Biochemist: What surface does this nanobody cover on its target, a helicase-associated domain-containing protein from Streptomycetaceae?

Structural biologist: It covers a mostly helical face and an adjoining strand and loop, where small hydrophobic side chains lie among polar and acidic ones. The structures and outcomes here are all model predictions, untested by experiment.

Biochemist: The target sequence is: MVYCIEKLGRGSGAFERGVAALAQYKNRASSLTAPRSHVEHLEDRTEVKLGVFLSNTKSRRAKLTEDKLQALADLGLHWP

The starting nanobody is: EVQLVESGGGLVQAGGSLRLSCVASGIPLSRGLLAWYRQPPGNERDWVATIVLSLEIYADSVKGRFTVSRDNAKNTLYLQMNSLEPEDTATYYCWDRTNNIWGQGTLVTVSS

Backbone model:
Amino acid sequence: MVYCIEKLGRGSGAFERGVAALAQYKNRASSLTAPRSHVEHLEDRTEVKLGVFLSNTKSRRAKLTEDKLQALADLGLHWP
Amino acid sequence: EVQLVESGGGLVQAGGSLRLSCVASGIPLSRGLLAWYRQPPGNERDWVATIVLSLEIYADSVKGRFTVSRDNAKNTLYLQMNSLEPEDTATYYCWDRTNNIWGQGTLVTVSS
């Protein structure tokens, strides 16, 4: 499912976990580009499908609030 | 240009409470990807808590005892530590995950 629903979890925490996973990946890999199949493990043992998060967030960026867009931009993630 | 400064550490007896502060500059805390870590004497840094926008997540060892919060007007992240145990003795660090910047740390010593 690549549209209409945020698949990292409607309700609390899914976007935030995606952002945390992206930051963790960037710090380790020095890259914002991850394979679609990439899974990142957070400190609380949550698994985040980071490749899916990146693809879905790009597709749905028009629906993101400004603070969420800015959190991504602070990590260097920006789509023209 | 992100800078983090921790404070509030000290000596406290078991069962007591402390509140740590982490003052951030160079990034608005409302967008911050911040975490608390701690390093017990002679050990590796251990994760304590993470705050991302409105999400708070905690290590199992501190759940129910520690609470992270922030004051966006003061650009400050807090760690409220209750029911402290000697095992909580450590230097506590604030970490900006976005820029990979650590504070200098603040020492918490919990005596039995």
């Amino acid at each position: 499912m690549v549209y209409c629903i945020e698949k990292l979890g409607r309700g609390s925490g899914a976007f935030e976990r995606g952002v945390a996973a992206l930051a963790q990946y960037k710090n380790r890999a020095s890259s914002l580009t991850a394979p679609r199949s990439h899974v990142e493990h957070l400190e609380d043992r949550t698994e985040v499908k980071l490749g899916v998060f990146l693809s879905n967030t790009k597709s749905r960026r028009a629906k993101l609030t400004e603070d969420k867009l800015q959190a991504l931009a602070d990590l260097g993630l920006h789509w023209p | 240009e992100v800078q983090l400064v921790e404070s509030g550490g000290g000596l406290v007896q078991a069962g007591g409470s402390l509140r740590l502060s982490c003052v951030a500059s160079g990034i608005p805390l409302s967008r911050g990807l911040l975490a608390w870590y701690r390093q017990p004497p002679g050990n590796e840094r251990d994760w304590v808590a993470t705050i991302v926008l409105s999400l708070e997540i905690y290590a199992d060892s501190v759940k129910g005892r520690f609470t992270v919060s922030r004051d966006n007007a003061k650009n400050t992240l807090y760690l409220q530590m209750n029911s402290l145990e000697p095992e909580d003795t450590a230097t506590y660090y604030c970490w900006d995950r976005t820029n990979n910047i650590w504070g200098q740390g603040t020492l918490v010593t919990v005596s039995s």

Numbering runs sequentially along each chain, without an antibody scheme. The first step is Arg31His/Gly32Ala, in the binder's CDR1. What happens?

Structural biologist: It comes out far behind in the prediction. Binder Arg31 originally rests against target Gln70, while Gly32 has no consistent contact. The variant cannot be placed reliably on the target, so there are no new contacts to interpret, and this step cannot separate the edits.

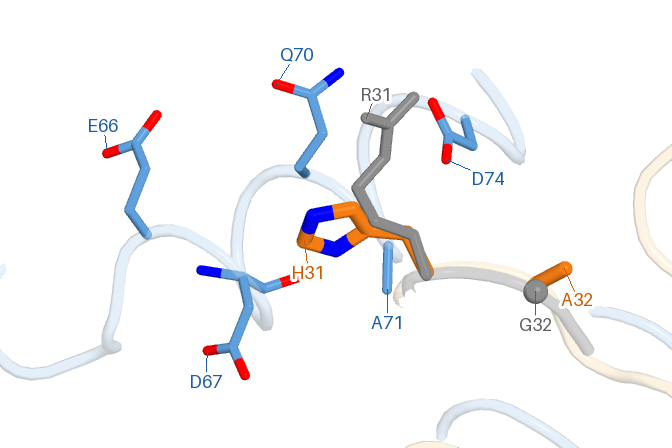
Arg31His/Gly32Ala overlaid on the earlier pose near target Asp67, Gln70 and Asp74, with old side chains gray, new ones orange and target residues blue. Throughout, dashed lines are the polar contacts of just the one model drawn; a bond that most other predictions lack is treated as absent in the text.

Biochemist: Back on the starting design, what about Ser54Ala in CDR2?

Structural biologist: Predicted binding is about the same. The serine's hydrogen bond to target Glu16 goes, and alanine only grazes that residue. The bond seems to add little, perhaps because water can replace it. Ser54 stays.

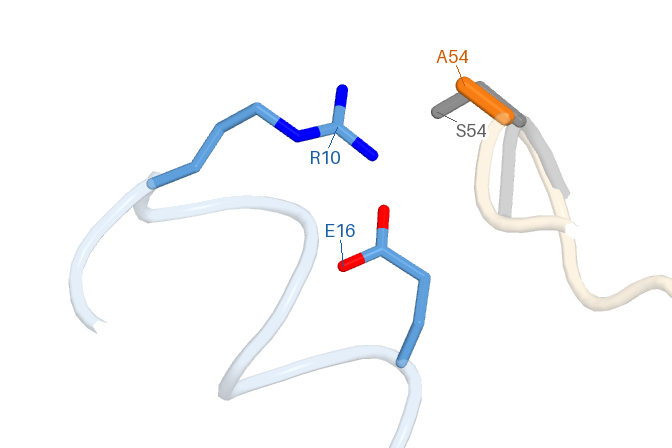
Ser54Ala with target Arg10 and Glu16.

Biochemist: And Ile57Met/Arg97Lys, in CDR2 and CDR3?

Structural biologist: That comes out ahead in the prediction and becomes the best design so far. Ile57 lies against target Asp44, whereas methionine only brushes Leu42 and Asp44. Lys97 gives up arginine's hydrogen bond to target Gln24 but keeps the salt bridge to Glu43 and the backbone hydrogen bond with Asn27. Binder Asn100 also settles against Asn27. These contacts don't clearly explain the gain, and neither edit can take sole credit.

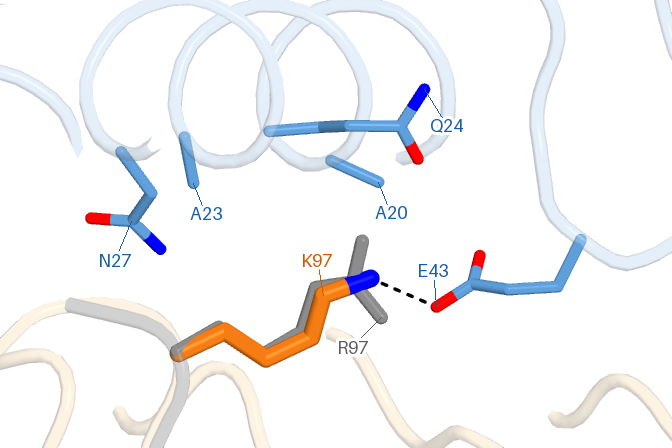
Arg97Lys with target Gln24, Asn27 and Glu43.

Biochemist: With those carried forward, what does Arg31His do alone?

Structural biologist: The prediction is essentially level, so Arg31 stays. In the best design so far, it touches target Gln70 and forms a salt bridge with Asp74. Histidine loses the bridge but contacts Asp67 and Gln70, and binder Leu53 also reaches Asp67, which may compensate. This casts suspicion on Gly32Ala, or the pairing, in the first step, though the background has changed.

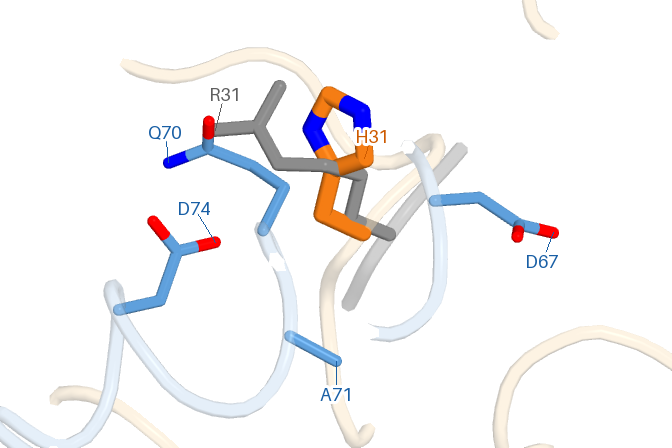
Arg31His with target Asp67, Gln70, Ala71 and Asp74.

Biochemist: How does Val52Ala/Leu53Trp, in CDR2, fare?

Structural biologist: Predicted binding is weaker, and both edits are dropped. Val52 sits against target Glu16 and Val19, while alanine hardly reaches Glu16. Tryptophan at 53 keeps Glu16 and adds Val19 and Ala71, but loses leucine's contact with Phe15. Binder Met57 moves against Leu42. The large ring may be a poor substitute for two fitted aliphatic side chains, though either edit could be responsible.

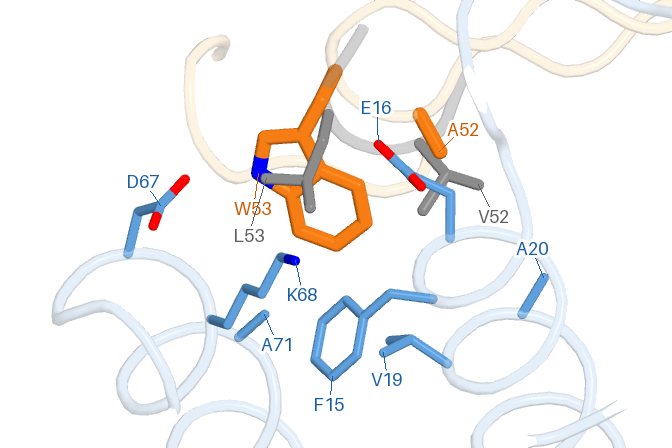
Val52Ala/Leu53Trp with target Phe15, Glu16, Val19 and Ala71.

Biochemist: The next step is Arg31Tyr/Thr50Met, in CDR1 and CDR2.

Structural biologist: It falls far behind in the prediction and is discarded. Beforehand, Arg31 engages target Gln70 and Asp74, and Thr50 just skims Glu43. Afterwards, no dependable binding arrangement emerges. Tyrosine removes a charge and methionine adds bulk, but the cause is unresolved.

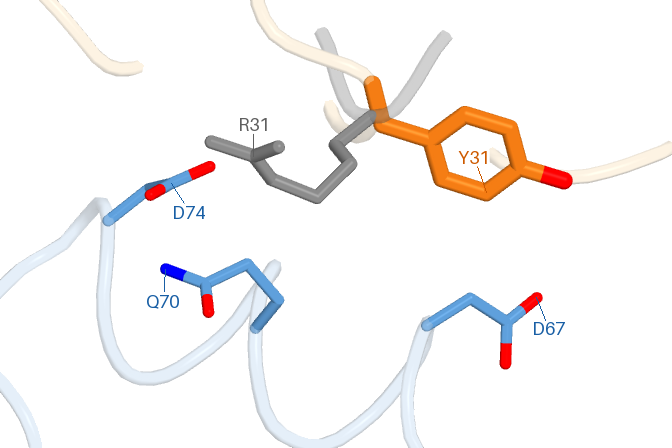
Arg31Tyr overlaid on the earlier pose, with target Asp67, Gln70 and Asp74.

Biochemist: What about Thr98Val in CDR3?

Structural biologist: Predicted binding hardly moves, and Thr98 remains. Both side chains lie against target Asp74 and Leu75. Valine has nearly threonine's shape, with a methyl replacing the hydroxyl, so shape probably matters more here than polarity.

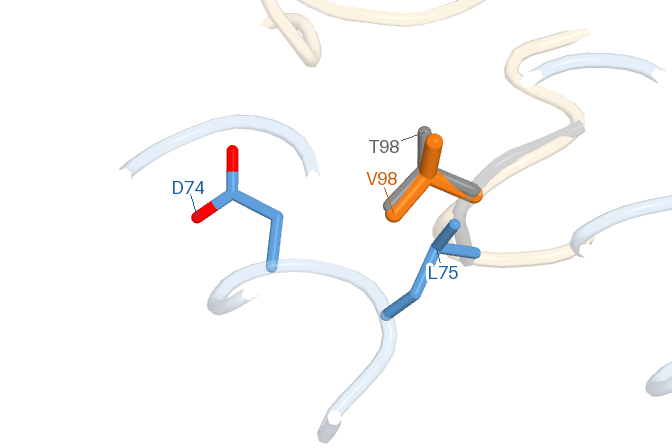
Thr98Val with target Asp74 and Leu75.

Biochemist: And Thr50Leu/Val52Pro, both in CDR2?

Structural biologist: Predicted binding is much weaker, so neither is kept. The parent has Val52 on target Glu16 and Val19 and Thr50 at the fringe of Glu43, but the variant's placement is uncertain. Proline could distort the backbone, or leucine could crowd its neighbours. Both steps that enlarge Thr50 fare badly, though each includes another edit.

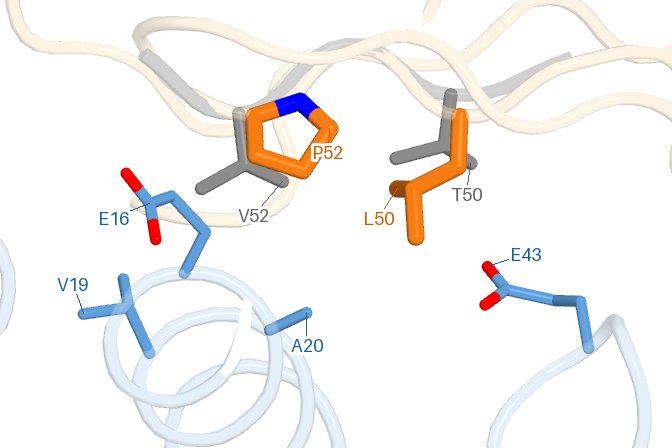
Thr50Leu/Val52Pro overlaid on the earlier pose, with target Glu16, Val19, Ala20 and Glu43.

Biochemist: What does Leu33Val, in CDR1, do?

Structural biologist: It comes out far ahead in the prediction and is now the best design so far. Leucine contacts target Val19 and Ala20. Valine keeps both and adds Ala23, while binder Arg31 gains Ala71. Alanines leave a helix surface with little relief, so a shorter hydrophobic side chain plausibly lets the nanobody sit more snugly. Here the gain belongs to a single edit.

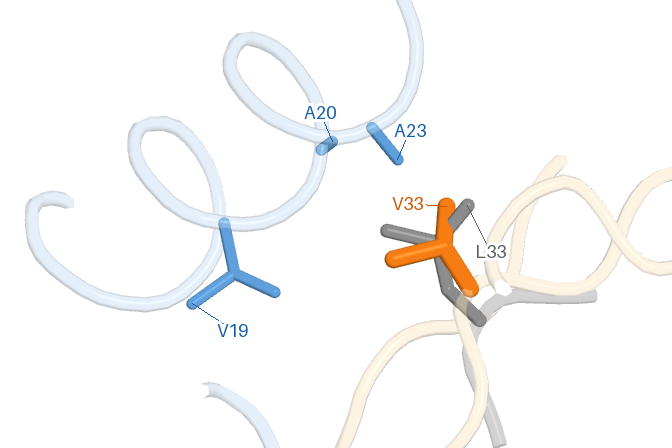
Leu33Val with target Val19, Ala20 and Ala23.

Biochemist: Building on Val33, how about Ser54Gly?

Structural biologist: There is no real change in predicted binding, and serine stays. By now it only grazes target Glu16, and glycine makes no lasting contact. As with alanine, the side chain appears dispensable.

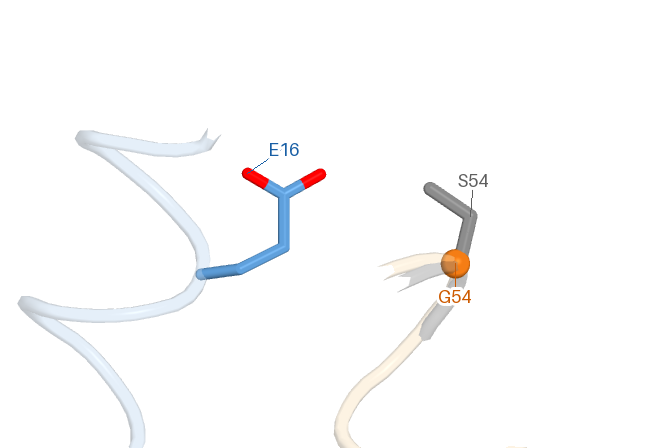
Ser54Gly with target Glu16.

Biochemist: Then comes Leu53Val/Thr98Val.

Structural biologist: The pair lands far behind in the prediction and is set aside. Val98 keeps threonine's contacts with target Asp74 and Leu75. Val53 retains Glu16 but loses Phe15, and binder Val33 loses Val19. Since Thr98Val alone is neutral on an earlier background, Leu53Val is the likelier cause. Valine may be too short to reach Phe15, loosening the nearby packing.

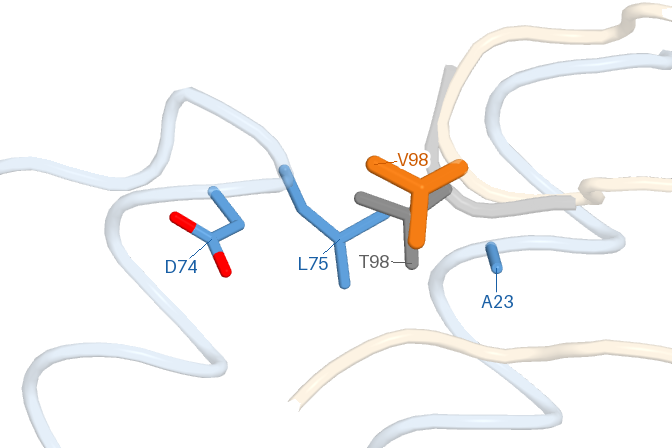
Thr98Val with target Ala23, Asp74 and Leu75.

Biochemist: What happens with Lys97Tyr?

Structural biologist: Predicted binding is weaker, so lysine stays. Tyrosine preserves the backbone hydrogen bond with target Asn27 and leans on Gln24, but cannot form the salt bridge to Glu43. Binder Tyr37 gains packing against Glu43. A flexible, positive side chain seems to suit this spot beside an acidic residue better than a bulky neutral ring.

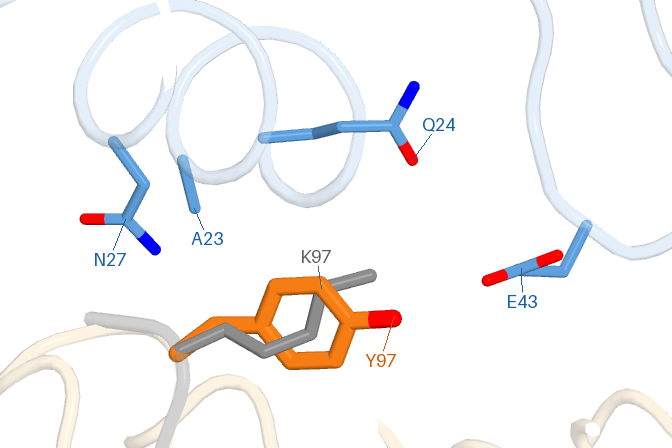
Lys97Tyr with target Gln24, Asn27 and Glu43.

Biochemist: And Arg31His/Ser54Gly together?

Structural biologist: Predicted binding is stronger, making this the best design so far. Histidine keeps arginine's contacts with target Gln70 and Ala71 and trades the Asp74 salt bridge for contact with Asp67. Gly54 loses serine's faint touch on Glu16, and binder Leu53 gains Asp67 and Lys68. Each edit is neutral alone, although Arg31His was assessed before Val33 arrived. Glycine may help the loop settle, or histidine may suit the newer background, so the credit stays with the pair.

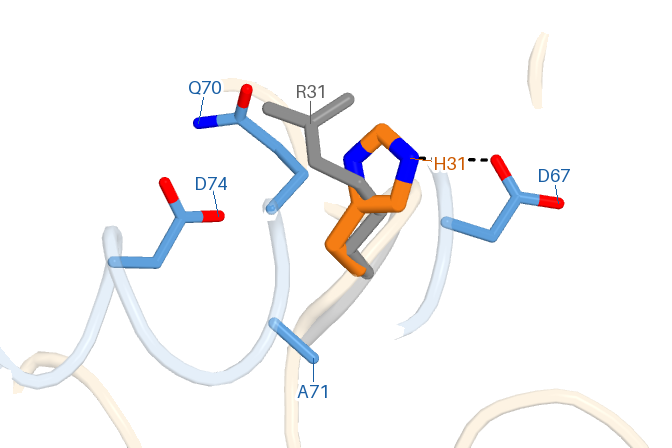
Arg31His with target Asp67, Gln70, Ala71 and Asp74.

Biochemist: With both retained, what about Leu53Phe?

Structural biologist: It is about even in the prediction, and leucine remains. Phenylalanine keeps target Phe15, Glu16, Asp67 and Lys68 and adds Ala71, while binder Met57 gains Asp44. However, binder Val52 loses Val19, and Leu55 loses Gly13. The ring seems to fit, with gains and losses roughly cancelling.

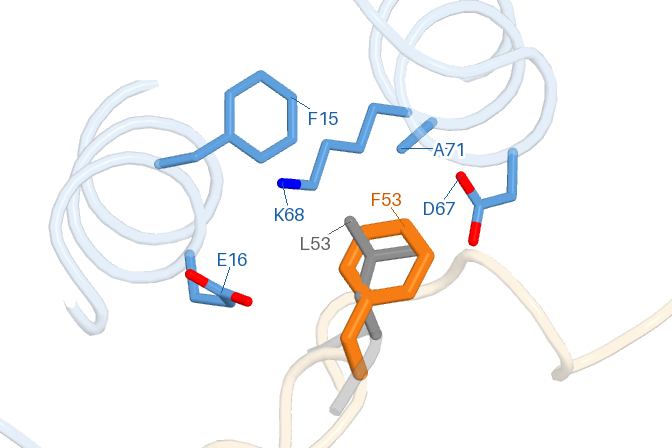
Leu53Phe with target Phe15, Glu16, Asp67, Lys68 and Ala71.

Biochemist: How does Leu55Asn, also in CDR2, compare?

Structural biologist: Predicted binding is much the same, and the edit isn't kept. Leucine spans target Gly13, Glu16 and Arg17, whereas asparagine touches only Glu16. Binder Leu53 also loses Phe15, and Lys97 loses its salt bridge to Glu43. The contacts don't explain why this costs so little, and they caution against treating either interaction as essential.

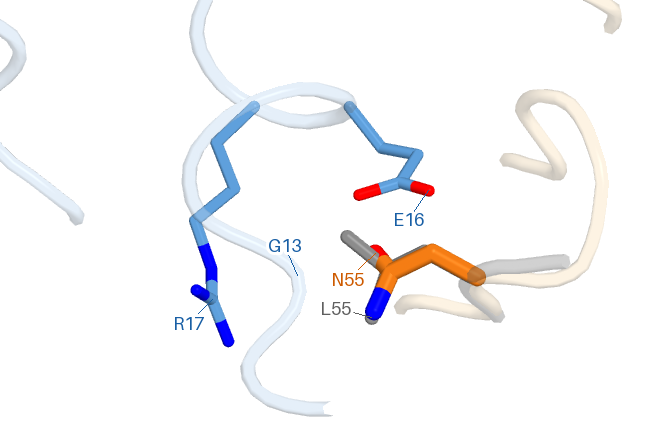
Leu55Asn with target Gly13, Glu16 and Arg17.

Biochemist: And Leu55Tyr?

Structural biologist: The prediction again shows no clear difference, so Leu55 stays. Tyrosine keeps target Gly13, Glu16 and Arg17 and adds a hydrogen bond to Arg17, while binder Lys97 again loses the Glu43 salt bridge. Position 55 appears to tolerate quite different side chains.

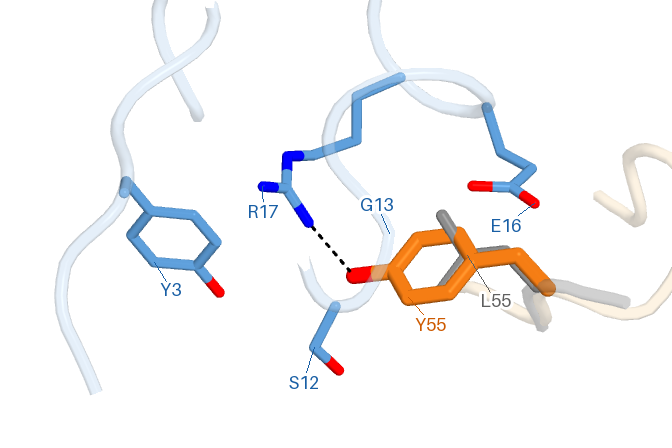
Leu55Tyr with target Gly13, Glu16 and Arg17.

Biochemist: Which design is best overall?

Structural biologist: The one carrying Arg31His/Leu33Val/Ser54Gly/Ile57Met/Arg97Lys. Its predicted binding is much stronger than the starting design's, and its interface is modelled with confidence.

Its sequence is: EVQLVESGGGLVQAGGSLRLSCVASGIPLSHGVLAWYRQPPGNERDWVATIVLGLEMYADSVKGRFTVSRDNAKNTLYLQMNSLEPEDTATYYCWDKTNNIWGQGTLVTVSS

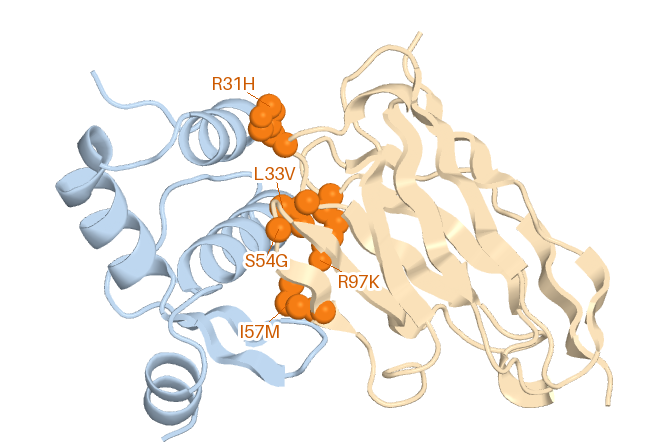
The whole final complex, with the target pale blue, the binder pale orange and side chains that differ from the start as orange spheres.

Biochemist: So what does this target want from a binder?

Structural biologist: The predictions favor closely fitted hydrophobic side chains against its helices. The clearest preference is a compact valine at binder position 33, over target Val19, Ala20 and Ala23. Position 53 suits leucine or phenylalanine, long enough to reach toward target Phe15, with binder Val52 alongside on Glu16 and Val19.

On the polar side, they favor lysine over tyrosine at binder 97, near target Asn27 and Glu43, although the salt bridge itself is not always needed. Framework Tyr37 hydrogen-bonds to Glu43, and Trp47 covers Glu43 and Asp44, but neither is varied. Binder His31, against target Asp67, Gln70 and Ala71, is favored together with Gly54. Met57 is supported only in company with Lys97. Threonine or valine serves at 98, against target Asp74 and Leu75, and position 55 is permissive.

The predictions argue against shortening Leu53 to valine, replacing Val52 with alanine or proline, enlarging Gly32 or Thr50, and placing tyrosine at 31 or tryptophan at 53, though all those warnings come from paired edits. Overall, they appear to favor side chains sized to the surface more than extra bulk or an added hydrogen bond.